Client: The site I want to cover on urease accessory protein UreE, from a Betaproteobacteria bacterium, mixes greasy leucine, valine and proline side chains with arginine, aspartates and histidines. How does a binder bury the greasy part without leaving the charges stranded?

The target sequence is: MTIQFSRRLTPEHRDPGQTTPLRVSLSWRERQRSRIAVMLDSGQAVAIVLPRGETLEHNDWVVSDSGEALHIEAAPEELMEITAATPFGLSRLIYHLANRHVSAMLTPTAFYIEPDPVLADLVRHLGGRVQLSRRPFSPERGAYHGTRGGQIHSHSAAGSQHHHGELDETDRRLGRVGEELSKQAHAK

The starting minibinder, of 65 residues, is: SREKEKLKKEIKRQFKENGKVSEKLLKEFYKDDPDPLLVKLMIKHYKKGNPSALKLILEDVEEEQ

Backbone model:
């Protein structure tokens, strides 16, 4: 019998009496799936089965019907670290990537994407610098969270269309970089 | 657009039938793309047989399914 973990539990909703859960490291691509097969260190096979449209983030817990919990961590992955000589140069690089709906993790001095030789070439042509870096990957959520619908999604082949995504899609726009703060930036 | 959807179908057809897509069709598909440098580099890498370029192209073609 395979134990199923079907409820995501954020830090603020945790039961103080909950025992310390086992840690499970998942890549970003694994965390985007609605069904994830996990082999625990004990050799026990378990399943994470979330409602359509829900994804896992670093530090989420998932809970089974019997009250068991797993602590989800973002596994280190090989990423491209992208830097530029000026903050404006970095912003321009991010803009080009957002036009293609490339998932990027942003920091004040760099951003990170999954390795891609075409995108590395683009970055270098635009005056940026690329270096491989191994670290956990938690990219920014776009205006089209879920990324299956909408007019302008190009990079994300994520699973099924999400409900909020049905109304939040589309930007061709959608890929509008300056719209990270507004999920409603485009309906078309 | 309707013209864009027609081009997506033809790209899928050529890939399914020939295992590759003509450069002419890709240039037409991307002719009004807001990032012509990226398009140029995608086509350059595609012509070299780089699977990363094909992946990006297919994602663009399948985006609205």
């Amino acid at each position: 019998m395979t134990i199923q973990f079907s409820r995501r539990l954020t830090p603020e909703h945790r039961d103080p009496g909950q025992t310390t859960p086992l840690r499970v490291s998942l890549s970003w691509r694994e965390r985007q799936r609605s069904r994830i097969a996990v082999m625990l260190d004990s050799g026990q096979a378990v399943a994470i089965v979330l409602p359509r449209g829900e994804t896992l983030e670093h530090n989420d817990w998932v809970v089974s019907d019997s009250g068991e919990a797993l602590h989800i961590e973002a596994a280190p992955e090989e990423l491209m670290e992208i830097t530029a000589a000026t903050p404006f140069g970095l912003s321009r690089l991010i803009y080009h990537l957002a036009n293609r709906h490339v998932s990027a993790m942003l920091t004040p001095t760099a951003f990170y994407i999954e390795p891609d030789p075409v995108l590395a070439d683009l970055v270098r042509h635009l005056g940026g610098r690329v270096q491989l870096s191994r670290r956990p990957f938690s990219p920014e959520r776009g205006a089209y969270h879920g990324t299956r619908g909408g007019q302008i999604h190009s990079h994300s082949a994520a699973g099924s269309q999400h409900h909020h995504g049905e109304l939040d899609e589309t930007d061709r726009r959608l890929g509008r970089v300056g719209e990270e703060l507004s999920k409603q930036a485009h309906a078309k | 657009s309707r013209e864009k959807e027609k081009l997506k179908k033809e790209i899928k057809r050529q890939f399914k039938e020939n295992g590759k897509v003509s450069e002419k069709l890709l240039k037409e598909f991307y002719k009004d793309d807001p990032d012509p440098l990226l398009v140029k580099l995608m086509i350059k890498h595609y012509k070299k047989g780089n699977p990363s370029a094909l992946k990006l192209i297919l994602e663009d073609v399948e985006e609205e399914q």

Consultant: The structures here, and every verdict on whether binding rises, falls or holds, are computed rather than measured. At the start, the binder's third helix lays Leu37, Leu38 and Leu41 around target Leu122, while its Lys44 and His45 make polar contacts with target Asp121. Binder Asp33, in a loop, and Asp60, in the fourth helix, both form salt bridges with target Arg100. Each step is made on the best design so far, which I call the reference, and is compared with it.

Client: Characterise the effect of giving the binder methionine in place of Leu38, phenylalanine in place of His45 and lysine in place of Asp60.

Consultant: Very unfavourable: predicted binding suffers badly. In the reference, Leu38 rests against target Arg100 and Leu122, His45 hydrogen-bonds to target Asp121, and Asp60 pairs with Arg100. The variant has no reliable bound structure. Putting a positive lysine by that arginine could hurt, as could losing the hydrogen bond, but the three substitutions cannot be separated.

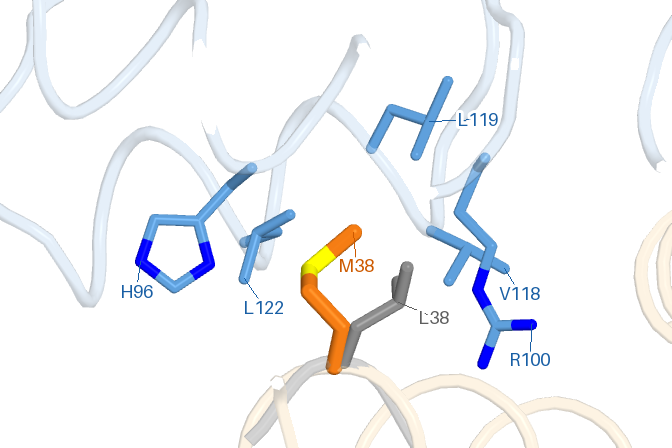
Methionine (orange) in place of binder Leu38 (gray), overlaid on the reference pose, with target residues including Arg100 and Leu122 in blue. The close-ups each come from a single predicted structure, whose polar contacts are dashed; a bond that most other predictions lack is treated as absent in the text.

Client: Tell me whether tyrosine in place of Asp35, arginine in place of Lys44 and asparagine in place of Leu56 leave binding better or worse.

Consultant: Far worse, by prediction. The original residues provide, respectively, a hydrogen bond to target His96, a salt bridge to target Asp121 and nonpolar contact with target Val118. Polar asparagine seems a poor partner for valine, but without a dependable pose the cause stays open.

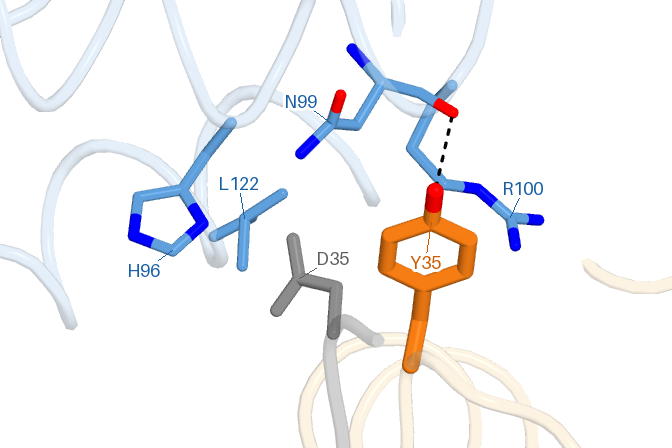
Tyrosine in place of binder Asp35, near target His96, Asn99 and Arg100.

Client: How would you describe the impact of alanine in place of Ser52, lysine in place of Glu59 and alanine in place of Glu63?

Consultant: Positive, the prediction says, and all three enter the reference. Glu59 has no lasting partner, whereas in the shifted pose Lys59 hydrogen-bonds to the backbone of target Arg100 and His101 and lies against target Leu174. Ala52 gives up serine's hydrogen bond to target Asp116 but stays on Pro117, and Ala63 loses a faint touch on target His101. Lysine's amine suits backbone carbonyls, though this step alone cannot assign the credit.

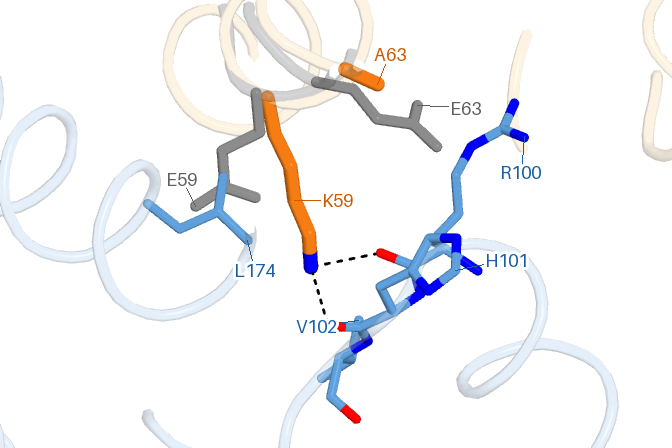
Lysine in place of binder Glu59 and alanine in place of Glu63, with the old binder overlaid on the new pose, near target Arg100, His101 and Leu174.

Client: Can you tell me whether glutamate in place of Asp60 improves or worsens binding?

Consultant: It is predicted to worsen it sharply. Asp60 pairs with target Arg100, and the variant cannot be placed with confidence. Glutamate keeps the charge and adds one methylene, so I infer that this particular reference accommodates the extra length poorly.

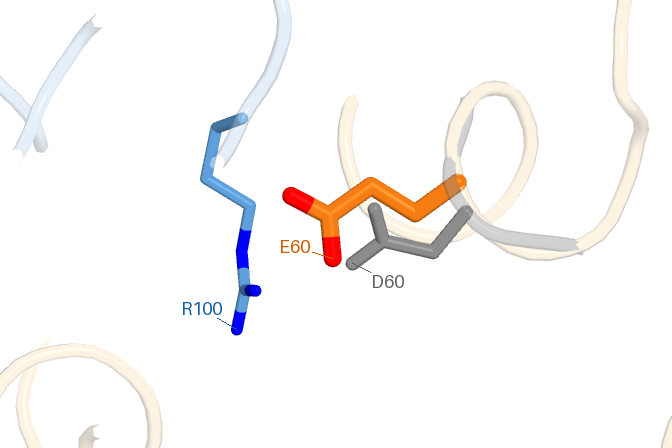
Glutamate in place of binder Asp60, overlaid on the reference pose beside target Arg100.

Client: What would you expect from glutamate in place of Asp33?

Consultant: Expect much weaker binding. This loop aspartate is the other acidic partner of target Arg100, and lengthening it leaves no trustworthy pose. The salt bridge probably depends on where the carboxylate sits as well as on its charge.

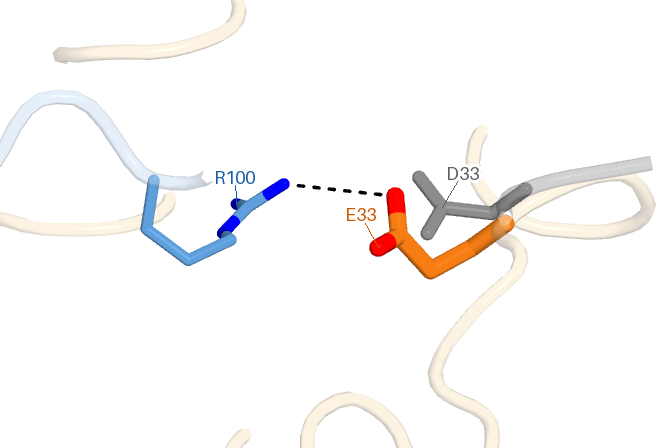
Glutamate in place of binder Asp33, beside target Arg100.

Client: Characterise the effect of valine in place of Leu38.

Consultant: Strongly unfavourable: modelled binding falls a long way. Leu38 reaches from the third helix to target Leu122 and Arg100, and no convincing complex emerges with valine. It is also nonpolar but has one carbon fewer, which may leave that space underfilled.

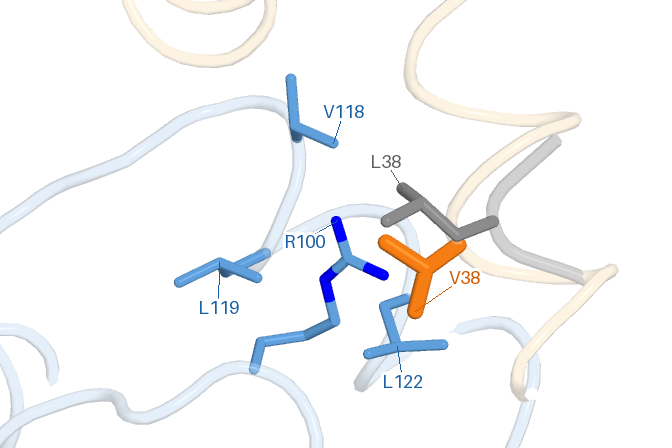
Valine in place of binder Leu38, among target Arg100, Val118, Leu119 and Leu122.

Client: Does leucine in place of Lys59 leave binding better or worse than the reference?

Consultant: Worse, as computed. The binder shifts, and leucine keeps the contact with target Leu174, but its side chain cannot hydrogen-bond to the backbone of target Arg100 and His101. That suggests those bonds are useful in this reference, which keeps Lys59.

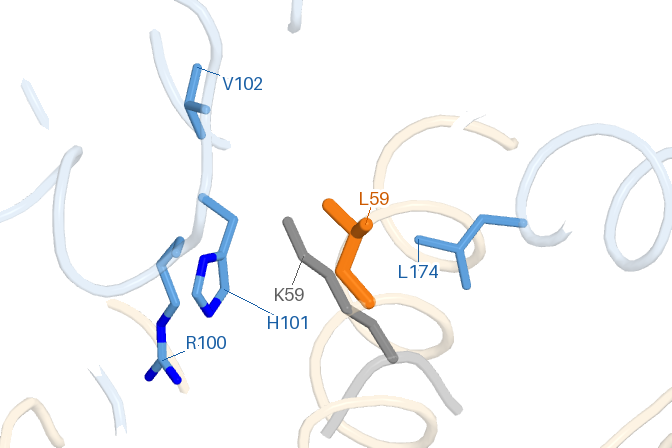
Leucine in place of binder Lys59, near target Arg100, His101 and Leu174.

Client: What is the impact of isoleucine in place of Met42 with histidine in place of Tyr46?

Consultant: Positive for predicted binding, so both are carried forward. Both sit in the third helix. Met42 grazes target Arg100 and Val118, Ile42 grazes only Val118, and neither residue at position 46 holds a contact with the target. These contacts do not explain the gain.

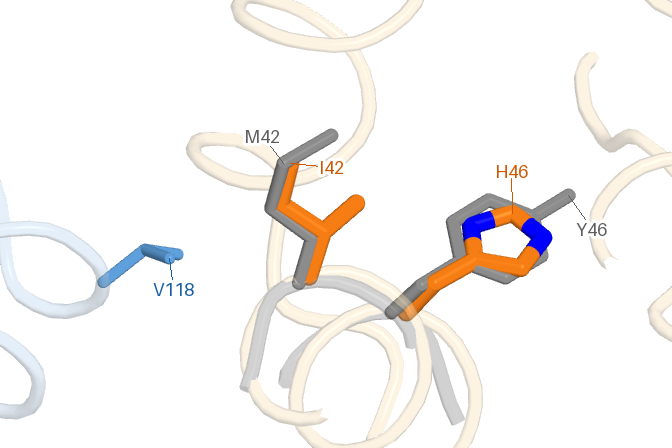
Isoleucine in place of binder Met42 and histidine in place of Tyr46, with the old binder overlaid on the new pose and target Val118 drawn.

Client: Does glutamate in place of Asn50 improve or worsen binding?

Consultant: It improves it in the model, and Glu50 joins the reference. Asn50, in a loop, only brushes target Pro117, while glutamate settles against it, plausibly through its longer hydrocarbon stem, since no salt bridge appears. The pose also moves: binder His45 now presses on target Asp121, and binder Leu56 leaves target Leu119. The benefit may therefore not be purely local.

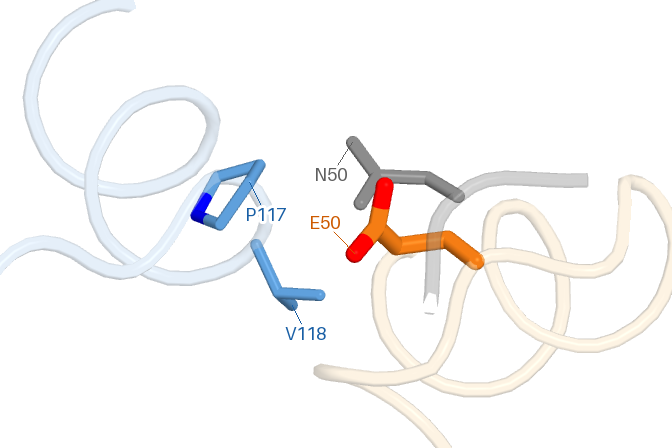
Glutamate in place of binder Asn50, by target Pro117 and Val118.

Client: What should I expect with leucine in place of Ala52?

Consultant: Expect far weaker binding. Ala52, in the fourth helix, just skims target Asp116, Pro117 and Val118. Leucine makes fuller contact with Asp116 and Pro117, but the binder moves, bringing its Leu58 onto target Leu167. My reading is that the bulk pushes the helix out of a better position, so added contact need not help.

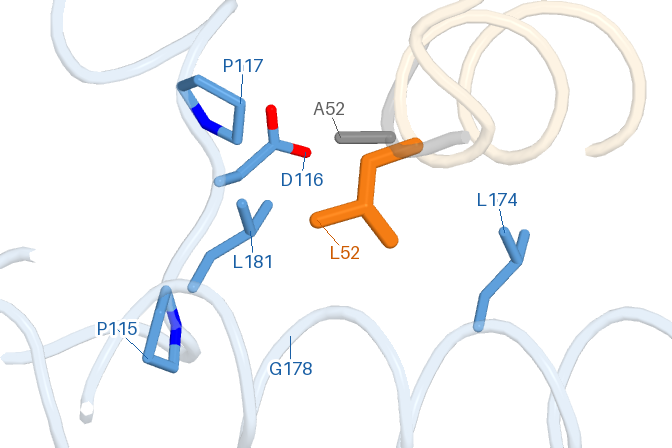
Leucine in place of binder Ala52, with the old binder overlaid on the new pose, near target Pro115, Asp116 and Pro117.

Client: Characterise isoleucine in place of Leu38 together with glutamate in place of Asp60.

Consultant: Neutral: predicted binding is about unaltered, and the reference stands. Ile38 still meets target Arg100 and Leu122, which fits a need for leucine's volume. Glu60 loses the salt bridge and only grazes target Asn99, Arg100 and His101. As the pose adjusts, binder Leu56 gains target Leu119 and binder Leu41 loses target His125. Glutamate's earlier penalty apparently depends on the surrounding sequence.

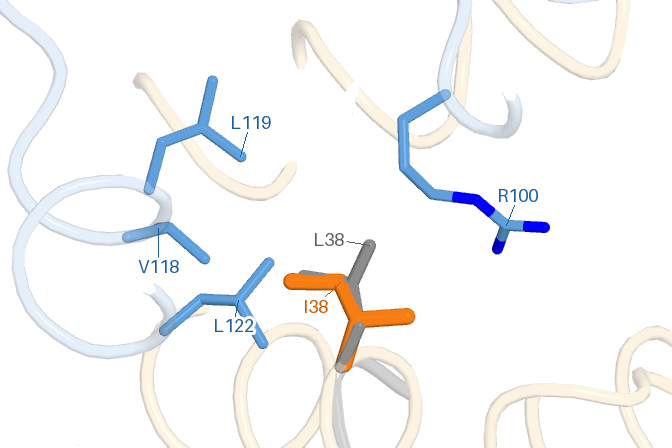
Isoleucine in place of binder Leu38, with the old binder overlaid on the new pose, near target Arg100 and Leu122.

Client: Is binding better or worse with leucine in place of Lys59 and glutamate in place of Asp60?

Consultant: Neither; computed binding looks about equal, so the pair is not kept. Leu59 trades lysine's hydrogen bonds to the target backbone for contact with target Leu174, and Glu60 preserves the bridge to target Arg100. A shift brings binder Leu56 onto target Leu119. Each substitution hurts alone in an earlier reference, so either their pairing or the intervening changes could account for the tolerance.

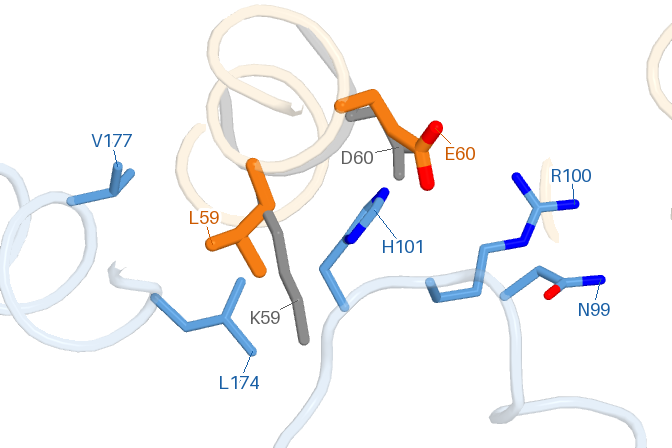
Leucine in place of binder Lys59 and glutamate in place of Asp60, with the old binder overlaid on the new pose, near target Arg100, His101 and Leu174.

Client: How would you describe the impact of valine in place of Leu41 with glutamate in place of Asp60?

Consultant: Negative, according to the prediction. Leu41 spans target Asp121, Leu122 and His125; in the altered pose, valine meets Val118 and Asp121 instead. Glu60 keeps the bridge to target Arg100, and binder Leu56 picks up target Leu119. Since Glu60 is tolerated in other pairings on this reference, I suspect valine's shorter reach, although it is not isolated.

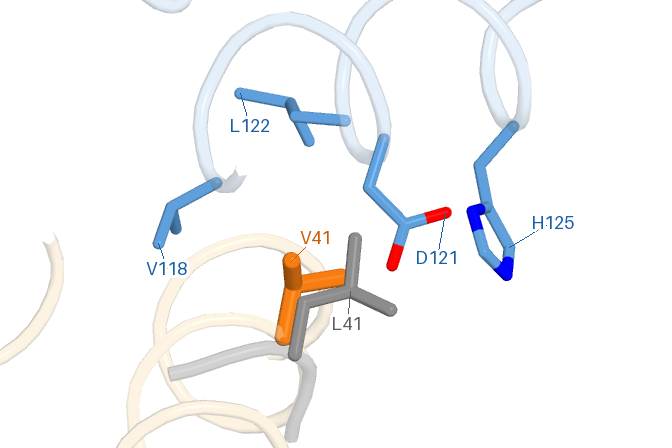
Valine in place of binder Leu41, among target Val118, Asp121, Leu122 and His125.

Client: Do tyrosine in place of His45 and lysine in place of Glu64 improve or worsen binding?

Consultant: Neither; the prediction looks neutral, and the reference is unchanged. Like histidine, tyrosine offers a ring to target Val118 and a hydrogen bond to target Asp121, which may be why it can stand in. Binder position 64, in a loop, has no stable partner either way. The pose moves, and binder Leu41 slips off target His125.

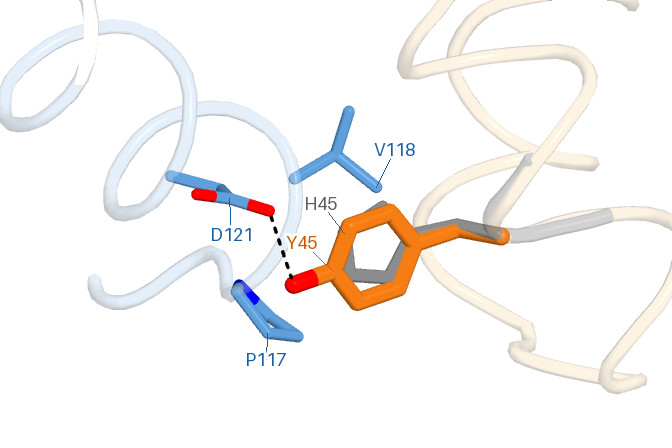
Tyrosine in place of binder His45, with the old binder overlaid on the new pose, by target Pro117, Val118 and Asp121.

Client: What would you expect from isoleucine in place of Leu38, leucine in place of Lys59 and glutamate in place of Asp60?

Consultant: Expect roughly unchanged binding, so none is adopted. Ile38 retains leucine's partners and Glu60 bridges to target Arg100, while Leu59 loses the backbone hydrogen bonds and makes only glancing contacts. In the repositioned binder, Leu56 gains target Leu119 and Ala63 gains target His101, but Leu41 and His45 lose their packing against target His125 and Asp121, respectively. Gains and losses may cancel.

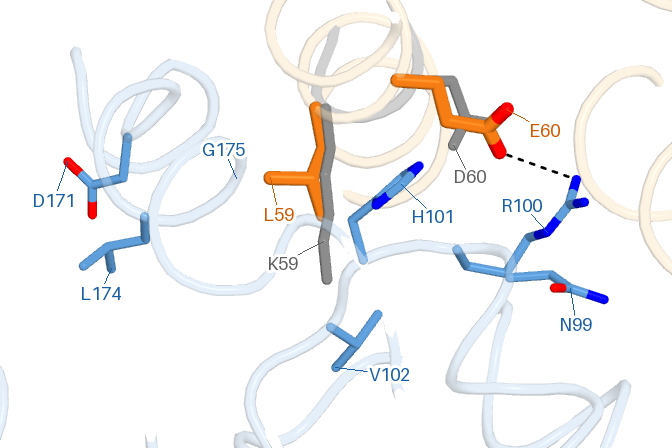
Leucine in place of binder Lys59 and glutamate in place of Asp60, with the old binder overlaid on the new pose, near target Arg100, His101, Val102 and Leu174.

Client: Characterise the effect of phenylalanine in place of His45 and isoleucine in place of Leu56.

Consultant: Very unfavourable: predicted binding drops steeply. Both original residues lean on target Val118, and the variant yields no reliable pose. Phenylalanine lacks the donor that histidine and tyrosine offer target Asp121, which is a plausible cause. However, isoleucine's branching could also disturb the fourth helix or its fit.

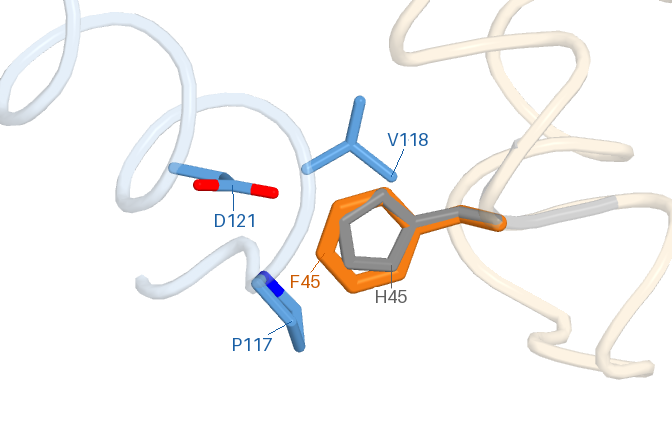
Phenylalanine in place of binder His45, overlaid on the reference pose by target Pro117, Val118 and Asp121.

Client: Tell me whether serine in place of Val39 and lysine in place of Leu56 leave binding better or worse.

Consultant: Neither; modelled binding is about level, and the reference stays. Lys56 keeps leucine's contact with target Val118, adds Leu119 and forms a salt bridge with target Asp116. Ser39 drops a marginal touch on target Arg100. The accompanying shift costs hydrogen bonds from binder Asp35 to target His96 and from binder Lys59 to the backbone of target His101, perhaps offsetting the new bridge.

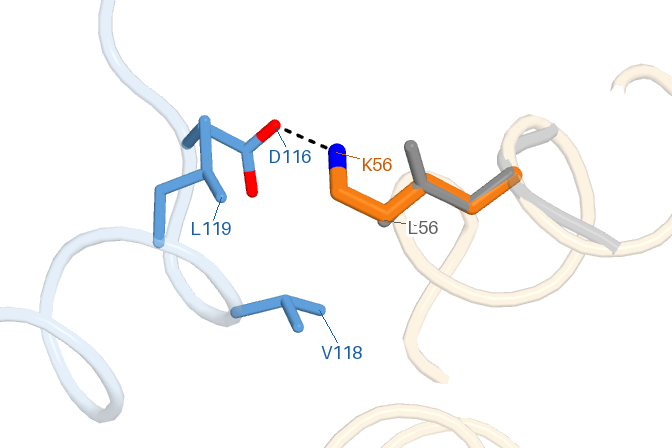
Lysine in place of binder Leu56, with the old binder overlaid on the new pose, by target Asp116, Val118 and Leu119.

Client: Which design comes out best overall?

Consultant: The one carrying Ile42, His46, Glu50, Ala52, Lys59 and Ala63. It is predicted to bind far better than the start, with a confidently modelled interface.

Its sequence is: SREKEKLKKEIKRQFKENGKVSEKLLKEFYKDDPDPLLVKLIIKHHKKGEPAALKLILKDVEAEQ

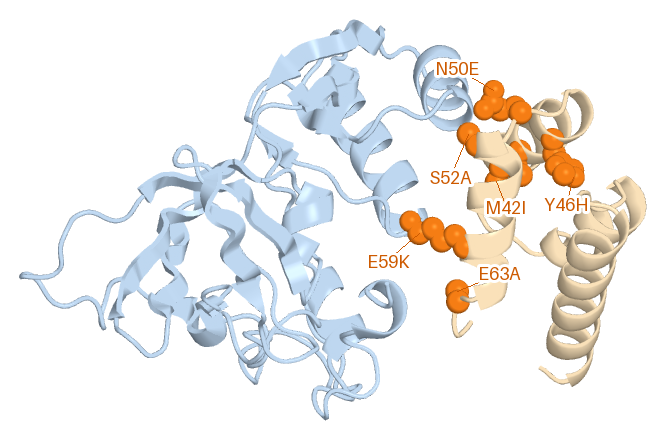
The whole final complex, with the target pale blue, the binder pale orange and side chains that differ from the start as orange spheres.

Client: So what does this target want from a binder?

Consultant: The predictions favour a nonpolar centre ringed by well-placed polar partners. Binder Leu37, Leu38 and Leu41 cover the patch around target Leu122, and position 56 offers target Val118 a hydrocarbon surface, from leucine or a lysine stem. Target Arg100 takes binder Asp33 and Asp60, and target His96 takes Asp35. Target Asp121 takes binder Lys44 and a hydrogen-bonding ring at 45, either histidine or tyrosine. At the edges, the predictions favour Glu50 against target Pro117, a small residue at 52 and Lys59 reaching the target backbone.

In the binder, they argue against valine at 38, leucine at 52 and glutamate at 33. Valine at 41, phenylalanine at 45 and lysine at 60 are suspect, though seen only alongside other substitutions. Glutamate at 60 and leucine at 59 are tolerated in some settings, but bring no predicted gain in any tried here.